The target is a thioredoxin family protein from Flavobacteriaceae.

Target sequence: MKKLIVLFVCLISLNFYAQESQFNWLTDLNTAVKASKDQNKPILLFFTDTNSTESQKMNIELFKSQEFKAIADKAILLIADNSSENNIPKRLIIHYNKINQFSSFVTLDSTGKAIGTPTTDFSTESLNSYISFLNSL

Starting binder sequence: SDEALREYELILEEALERGADEEAIEAYYRLFLSSGNYSEEERERMEEIKERYLRKVRERAAQ

Every structure here is a prediction, and every effect on binding comes from scoring the modelled interface rather than from measurement.

Q: What do the mutations Tyr28→Arg + Leu31→Glu do in the binder's second helix?

A: Predicted binding is greatly reduced, so the starting design remains the current lead. Tyr28 lies against the target's Leu29, Pro89 and Leu92, and Leu31 against its Leu45, Leu92 and Tyr96. The mutant cannot be placed reliably, probably because this greasy surface offers charged groups little in return for shedding water.

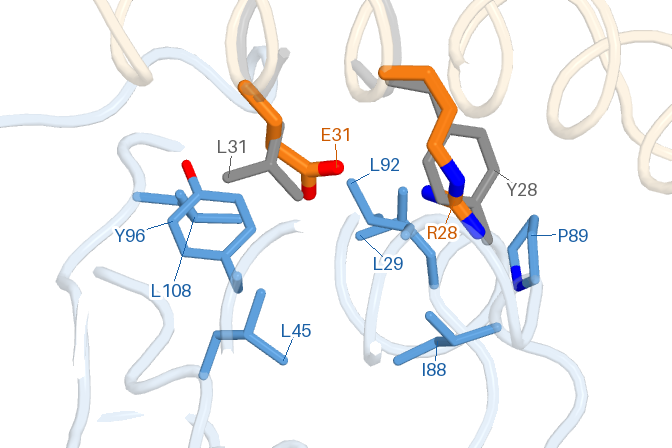
Tyr28→Arg + Leu31→Glu is overlaid on the lead's pose, with old side chains gray, new ones orange and target residues, including Leu29, Leu92 and Tyr96, blue. In every panel, a dashed line is a polar contact in that particular model; some don't hold up in repeat predictions, and the text doesn't count them.

Q: How does Ile11→Trp + Ala24→Val, in the first and second helices respectively, compare with the current lead?

A: It is far inferior by the score. Ile11 nestles against the target's Pro89, Arg91 and Leu92, while Ala24 only grazes target Leu29 and Asn30. No dependable complex emerges for the mutant. Both replacements add bulk, so crowding at either site is plausible.

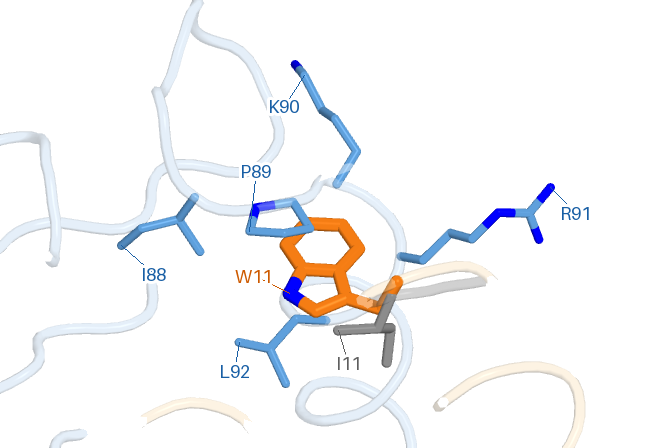
Ile11→Trp is superimposed on the lead's pose beside target Pro89, Arg91 and Leu92.

Q: What follows from Leu31→Val alone, in the second helix?

A: This mutation is predicted to be very harmful, and it leaves the binder's position uncertain. Leu31 reaches the target's Leu45, Leu92 and Tyr96, and its backbone hydrogen-bonds to that tyrosine. Valine is also hydrophobic, but shorter and less comfortable in a helix, which suggests that reach and shape matter here too.

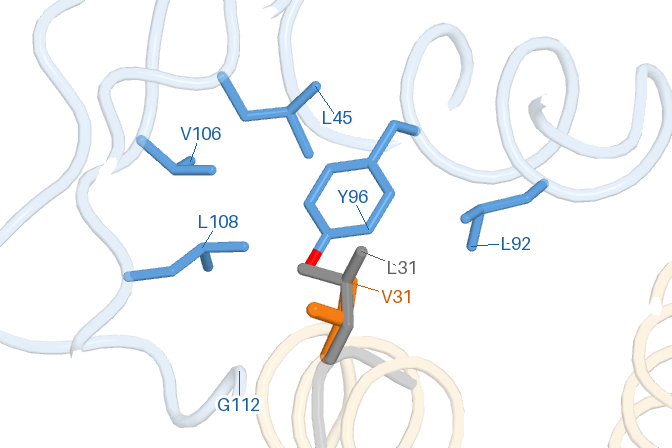
Leu31→Val appears in the lead's pose among target Leu45, Leu92, Tyr96 and Leu108.

Q: How does the binder fare with Tyr28→Gln + Arg30→Glu in the same helix?

A: Predicted binding is sharply reduced, with no trustworthy arrangement of the chains. The mutant gives up the ring that covers target Leu29, Pro89 and Leu92, and the arginine that hydrogen-bonds to the backbone of target Thr111 and leans on Lys113. Lost hydrophobic packing is a likely cause, though the two mutations are not separated.

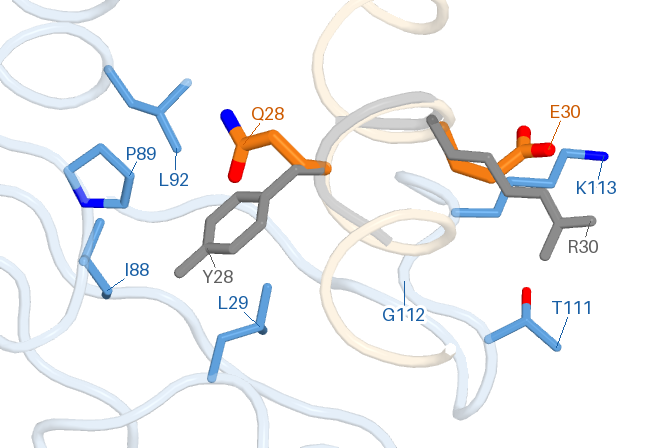
Tyr28→Gln + Arg30→Glu is set on the lead's pose near target Leu29, Pro89, Thr111 and Lys113.

Q: What happens when Ile11→Tyr + Phe32→Thr alters both the first and second helices?

A: The mutant is much inferior by the score, and its placement is unresolved. In the current lead, Ile11 meets target Pro89, Arg91 and Leu92, and Phe32 rests on target His95. Tyrosine may be too large for the first site, or threonine too small to replace a ring at the second.

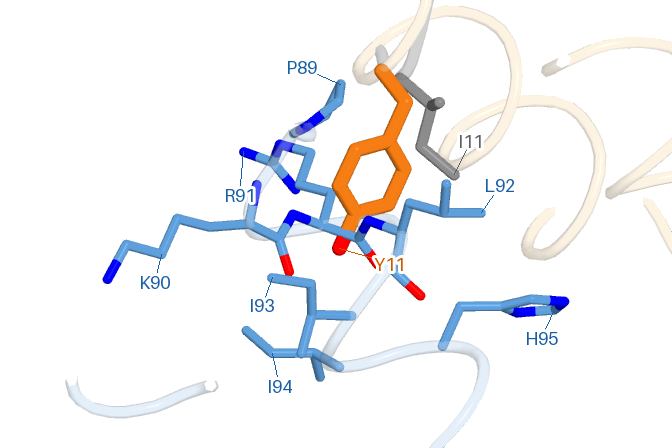
Ile11→Tyr is overlaid on the lead's pose with target Pro89, Arg91, Leu92 and His95.

Q: What is the effect of Ala15→Arg in the first helix?

A: It is predicted to be severely harmful. Ala15 only brushes the target's Pro89, yet with arginine the model finds no convincing fit. A light contact can mark a tight space, and this one may lack room for a long, charged side chain.

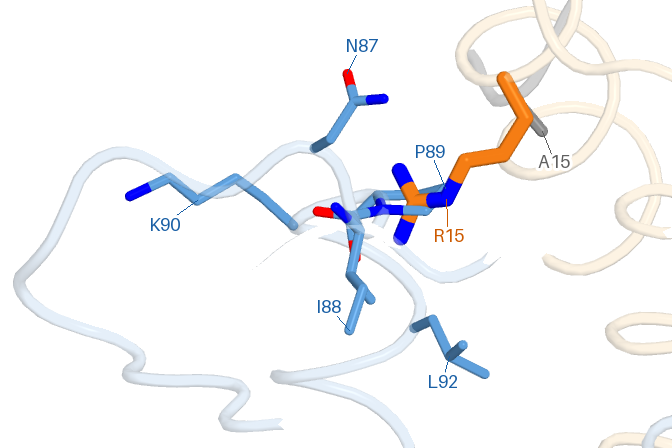
Ala15→Arg is shown on the lead's pose near target Asn87, Ile88 and Pro89.

Q: Where does Ile11→Pro + Glu23→Gln, in the first and second helices, stand against the current lead?

A: By the score it is far inferior, and no reliable binding mode appears. Proline probably distorts the helix that holds Ile11 against target Pro89, Arg91 and Leu92. Glu23 touches target Val33 and forms a salt bridge with Lys37, a pairing that neutral glutamine cannot keep. Either change could contribute.

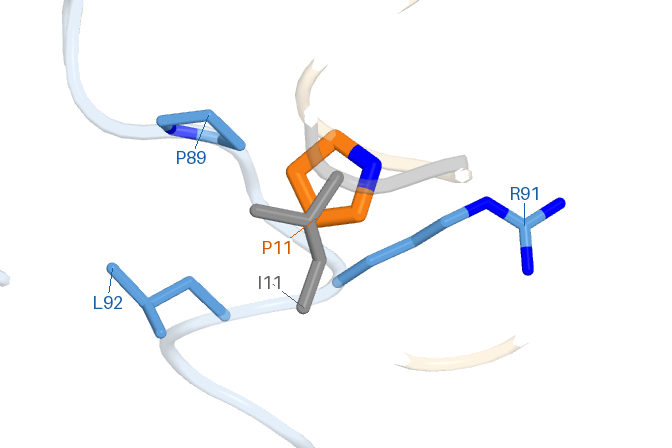
Ile11→Pro is placed in the lead's pose next to target Pro89, Arg91 and Leu92.

Q: What comes of Glu14→Trp + Ser34→Arg, again one mutation in each of these helices?

A: Predicted binding is heavily reduced. Glu14 rests on target Pro89 and hydrogen-bonds to the backbone of Lys90, while Ser34 just skims target Tyr96 and Ala114. The mutant's geometry is too uncertain to show whether the missing carboxylate or the added bulk is responsible.

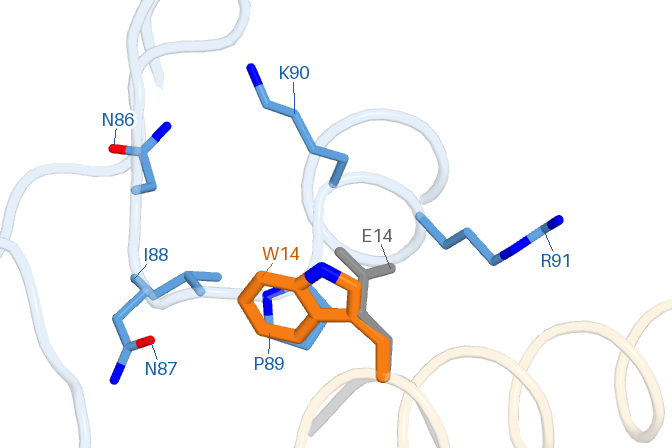
Glu14→Trp is superimposed on the lead's pose along target Asn86 through Arg91.

Q: How do the adjacent second-helix mutations Leu31→Asp + Phe32→Gln perform?

A: Together they are predicted to be very harmful, yielding no credible complex. Leu31 contacts the target's Leu45, Leu92 and Tyr96, and Phe32 its His95. Polar replacements presumably cover this patch poorly, especially aspartate, whose charge is costly to bury.

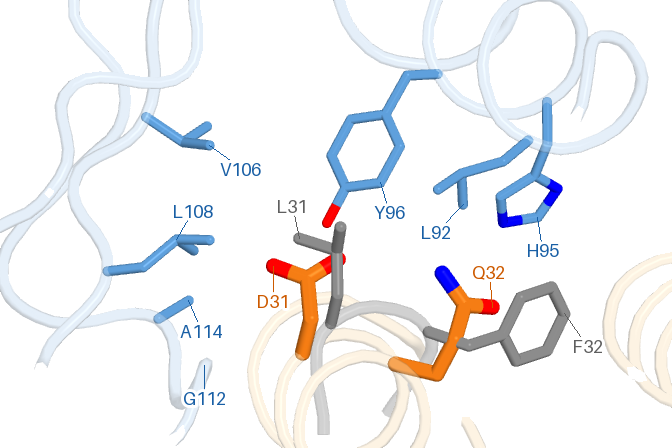
Leu31→Asp + Phe32→Gln is drawn on the lead's pose with target Leu92, His95 and Tyr96.

Q: What does Arg18→Lys do at the end of the first helix?

A: Predicted binding is improved, and this mutant becomes the current lead. Lysine keeps arginine's positive charge, its hydrogen bond to the backbone of target Asn86 and its contact with Asn87. Elsewhere, binder Tyr28 gains a contact with target Ile88. The slimmer side chain may let the binder settle more snugly, though its own unchanged contacts do not explain the gain.

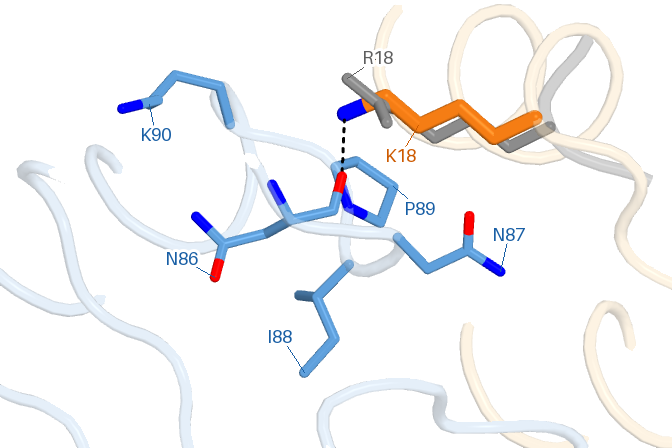
Arg18→Lys is shown beside target Asn86, Asn87 and Ile88.

Q: With Lys18 carried forward, what results from Tyr28→Arg + Ser35→Ala in the second helix?

A: The mutant is far inferior by the score and has no well-defined position. Tyr28 now spans target Leu29, Ile88, Pro89 and Leu92, a nonpolar surface that probably suits arginine badly. Ser35 touches target His95 and Tyr96 and hydrogen-bonds to the histidine, so losing its hydroxyl may add to the cost.

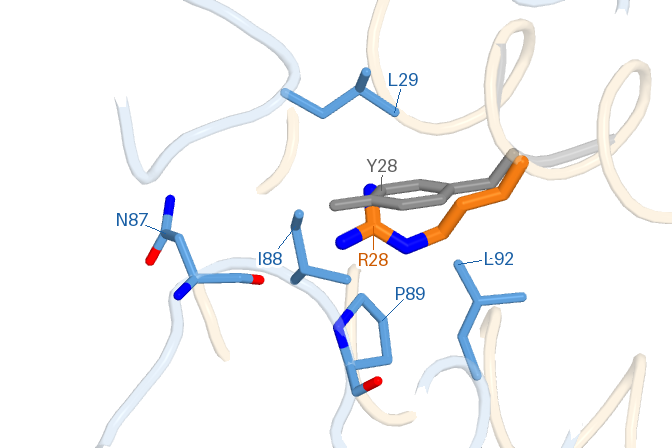
Tyr28→Arg is overlaid on the lead's pose amid target Leu29, Ile88, Pro89 and Leu92.

Q: How does Gly19→Gln, in the loop after the first helix, affect the binder?

A: Predicted binding is essentially unchanged, and the current lead keeps glycine. Either residue makes only glancing contact with target Asn30. Binder Asp21 gains a hydrogen bond to that asparagine, without evident benefit.

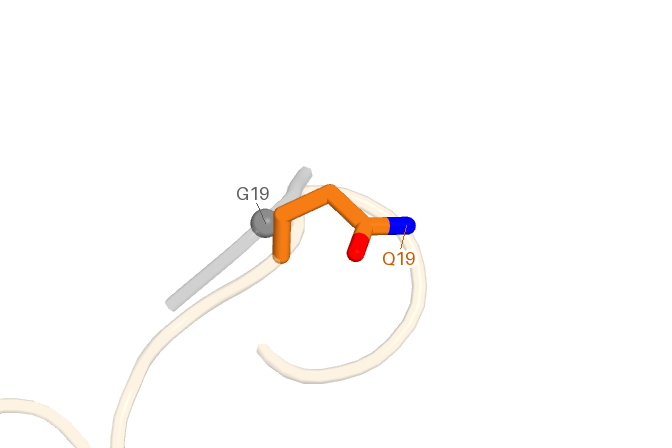
Gly19→Gln is shown with no target residue near enough to be drawn.

Q: What about Leu10→Met + Glu26→Arg, in the first and second helices?

A: The pair is predicted to be harmless but brings no clear gain, so it is not kept. Methionine, similarly hydrophobic, lies against target Arg91 just as leucine does. Glu26 scarcely reaches target Thr111 and Arg26 makes no lasting contact, which may explain why the charge reversal is tolerated.

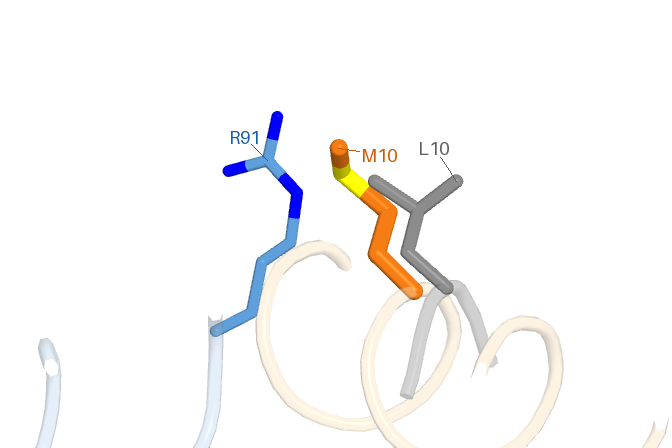
Leu10→Met appears next to target Arg91.

Q: How does Lys18→Tyr + Ala27→Leu, in the same two helices, turn out?

A: Predicted binding is greatly reduced, and the binder's placement becomes doubtful. Lys18 hydrogen-bonds to the backbone of target Asn86 and touches Asn87, while Ala27 sits against target Leu29. Tyrosine may fail to reproduce that bond, or leucine may crowd a space suited to a methyl group.

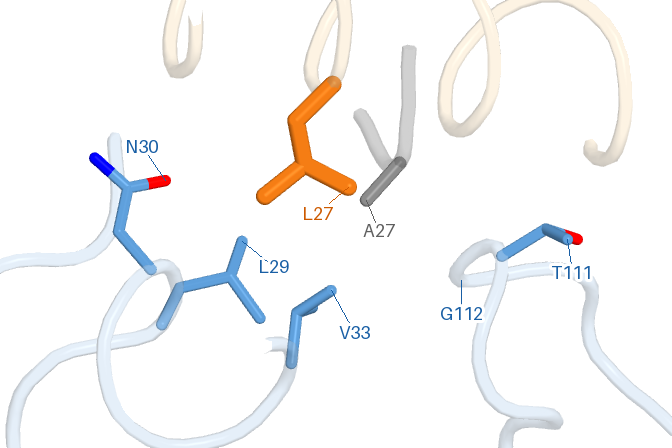
Ala27→Leu is shown with target Leu29, Asn30, Val33 and Thr111.

Q: What does the loop mutation Gly19→Ala do?

A: It is predicted to be harmful and is not kept. Alanine, like glycine, hardly meets target Asn30, but contacts shift along the first helix. Binder Leu10 leaves target Arg91, Ile11 leaves target Pro89, and Glu14 trades its hydrogen bond to the target's Lys90 backbone for a salt bridge with Arg91. Binder Tyr8 and Ile11 pick up target His95. Since the larger glutamine is tolerated, neither size nor a need for glycine explains this shift.

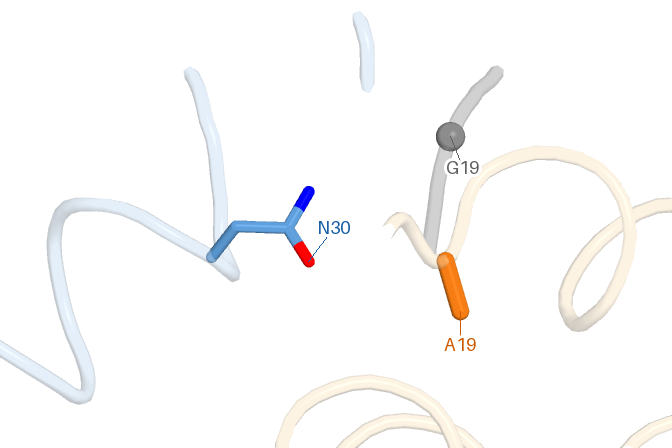
Gly19→Ala is shown near target Asn30, with the old binder overlaid on the new pose.

Q: What is the result of Asp21→Pro + Glu23→Trp, where the loop joins the second helix?

A: This mutant is much inferior by the score, with no dependable model of the complex. Asp21 touches target Asn30 and forms a salt bridge with Lys34, and Glu23 pairs with target Lys37. Removing both acids plausibly costs that attraction, although proline's rigidity or tryptophan's bulk could also matter.

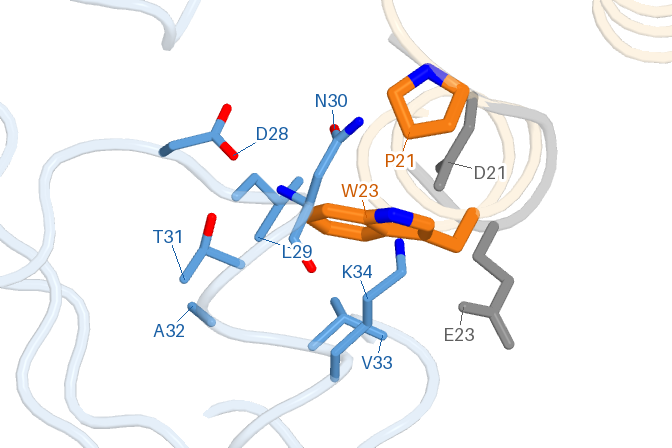
Asp21→Pro + Glu23→Trp is set on the lead's pose beside target Asn30, Val33 and Lys34.

Q: How does Ser34→Leu + Lys50→Ala, in the second and third helices, compare?

A: It is far superior by the score and becomes the current lead. Ser34 touches target Ala114 and hydrogen-bonds to its backbone, whereas Leu34 reaches the nonpolar target residues Val106 and Pro118. Binder Asp21 gains a hydrogen bond to target Asn30 and Glu23 a contact with target Thr111, while Ala27 and Ser35 lose their packing against target Leu29 and His95, respectively. Position 50 has no persistent target contact before or after, so hydrophobic burial by Leu34 is the likelier explanation, but neither mutation is tested alone.

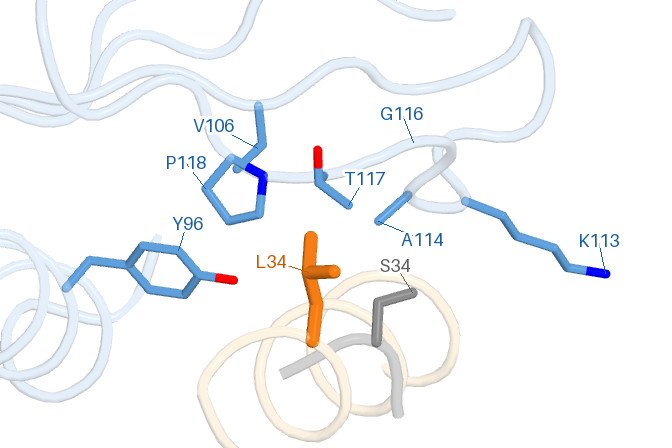
Ser34→Leu is shown among target Val106, Ala114 and Pro118.

Q: What happens with Ala15→Lys + Tyr38→Leu, in the first helix and the loop after the second?

A: The pair is predicted to be very harmful, and the mutant cannot be positioned with confidence. Ala15 only grazes target Pro89, as Tyr38 does target His95. The result echoes arginine at position 15, suggesting again that a long, charged residue fits badly there, though Tyr38→Leu may contribute.

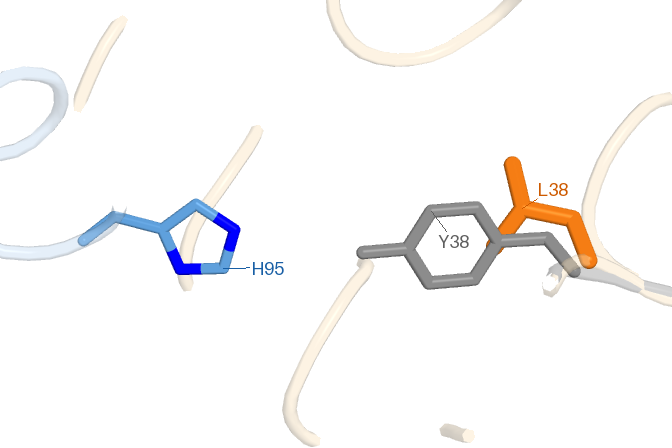
Tyr38→Leu is superimposed on the lead's pose near target His95.

The best design overall carries Arg18→Lys + Ser34→Leu + Lys50→Ala. It is far superior to the starting binder by the score, and its interface is predicted with confidence.

Final binder sequence: SDEALREYELILEEALEKGADEEAIEAYYRLFLLSGNYSEEERERMEEIAERYLRKVRERAAQ

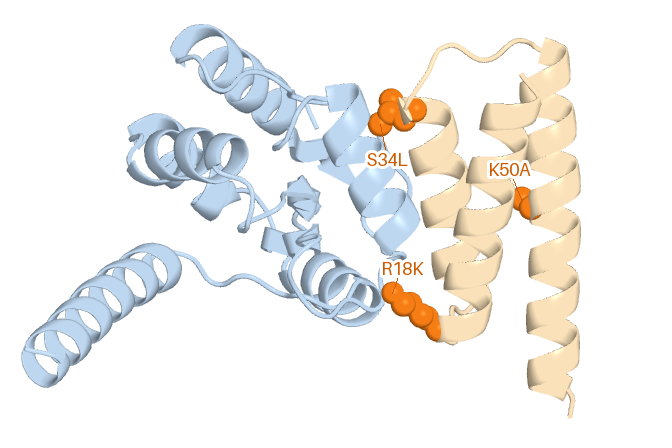
The whole final complex shows the target in pale blue, the binder in pale orange and the side chains that differ from the start as orange spheres.

The predictions favor a binder with a closely fitted hydrophobic center. Aromatic Tyr28 covers the target's Leu29, Ile88, Pro89 and Leu92, and Leu31 reaches its Leu45, Leu92, Tyr96 and Leu108. Alongside them, compact Ile11 meets target Pro89, Arg91 and Leu92, Phe32 rests on target His95, and Leu34 appears to extend the patch to target Val106 and Pro118.

Around that center, the favored design keeps polar partners: Glu14 and Lys18 for the target backbone at Lys90, Arg91 and Asn86, Asp21 for target Asn30, acidic Glu23 for target Lys37, and Ser35 for target His95. The predictions argue against shortening binder Leu31 to valine, placing a long, charged residue at position 15, or using alanine at 19. On the less specific evidence of paired mutations, they also disfavor charged or strongly polar replacements at 28, 31 and 32, large rings or proline at 11, and the loss of both acids at 21 and 23.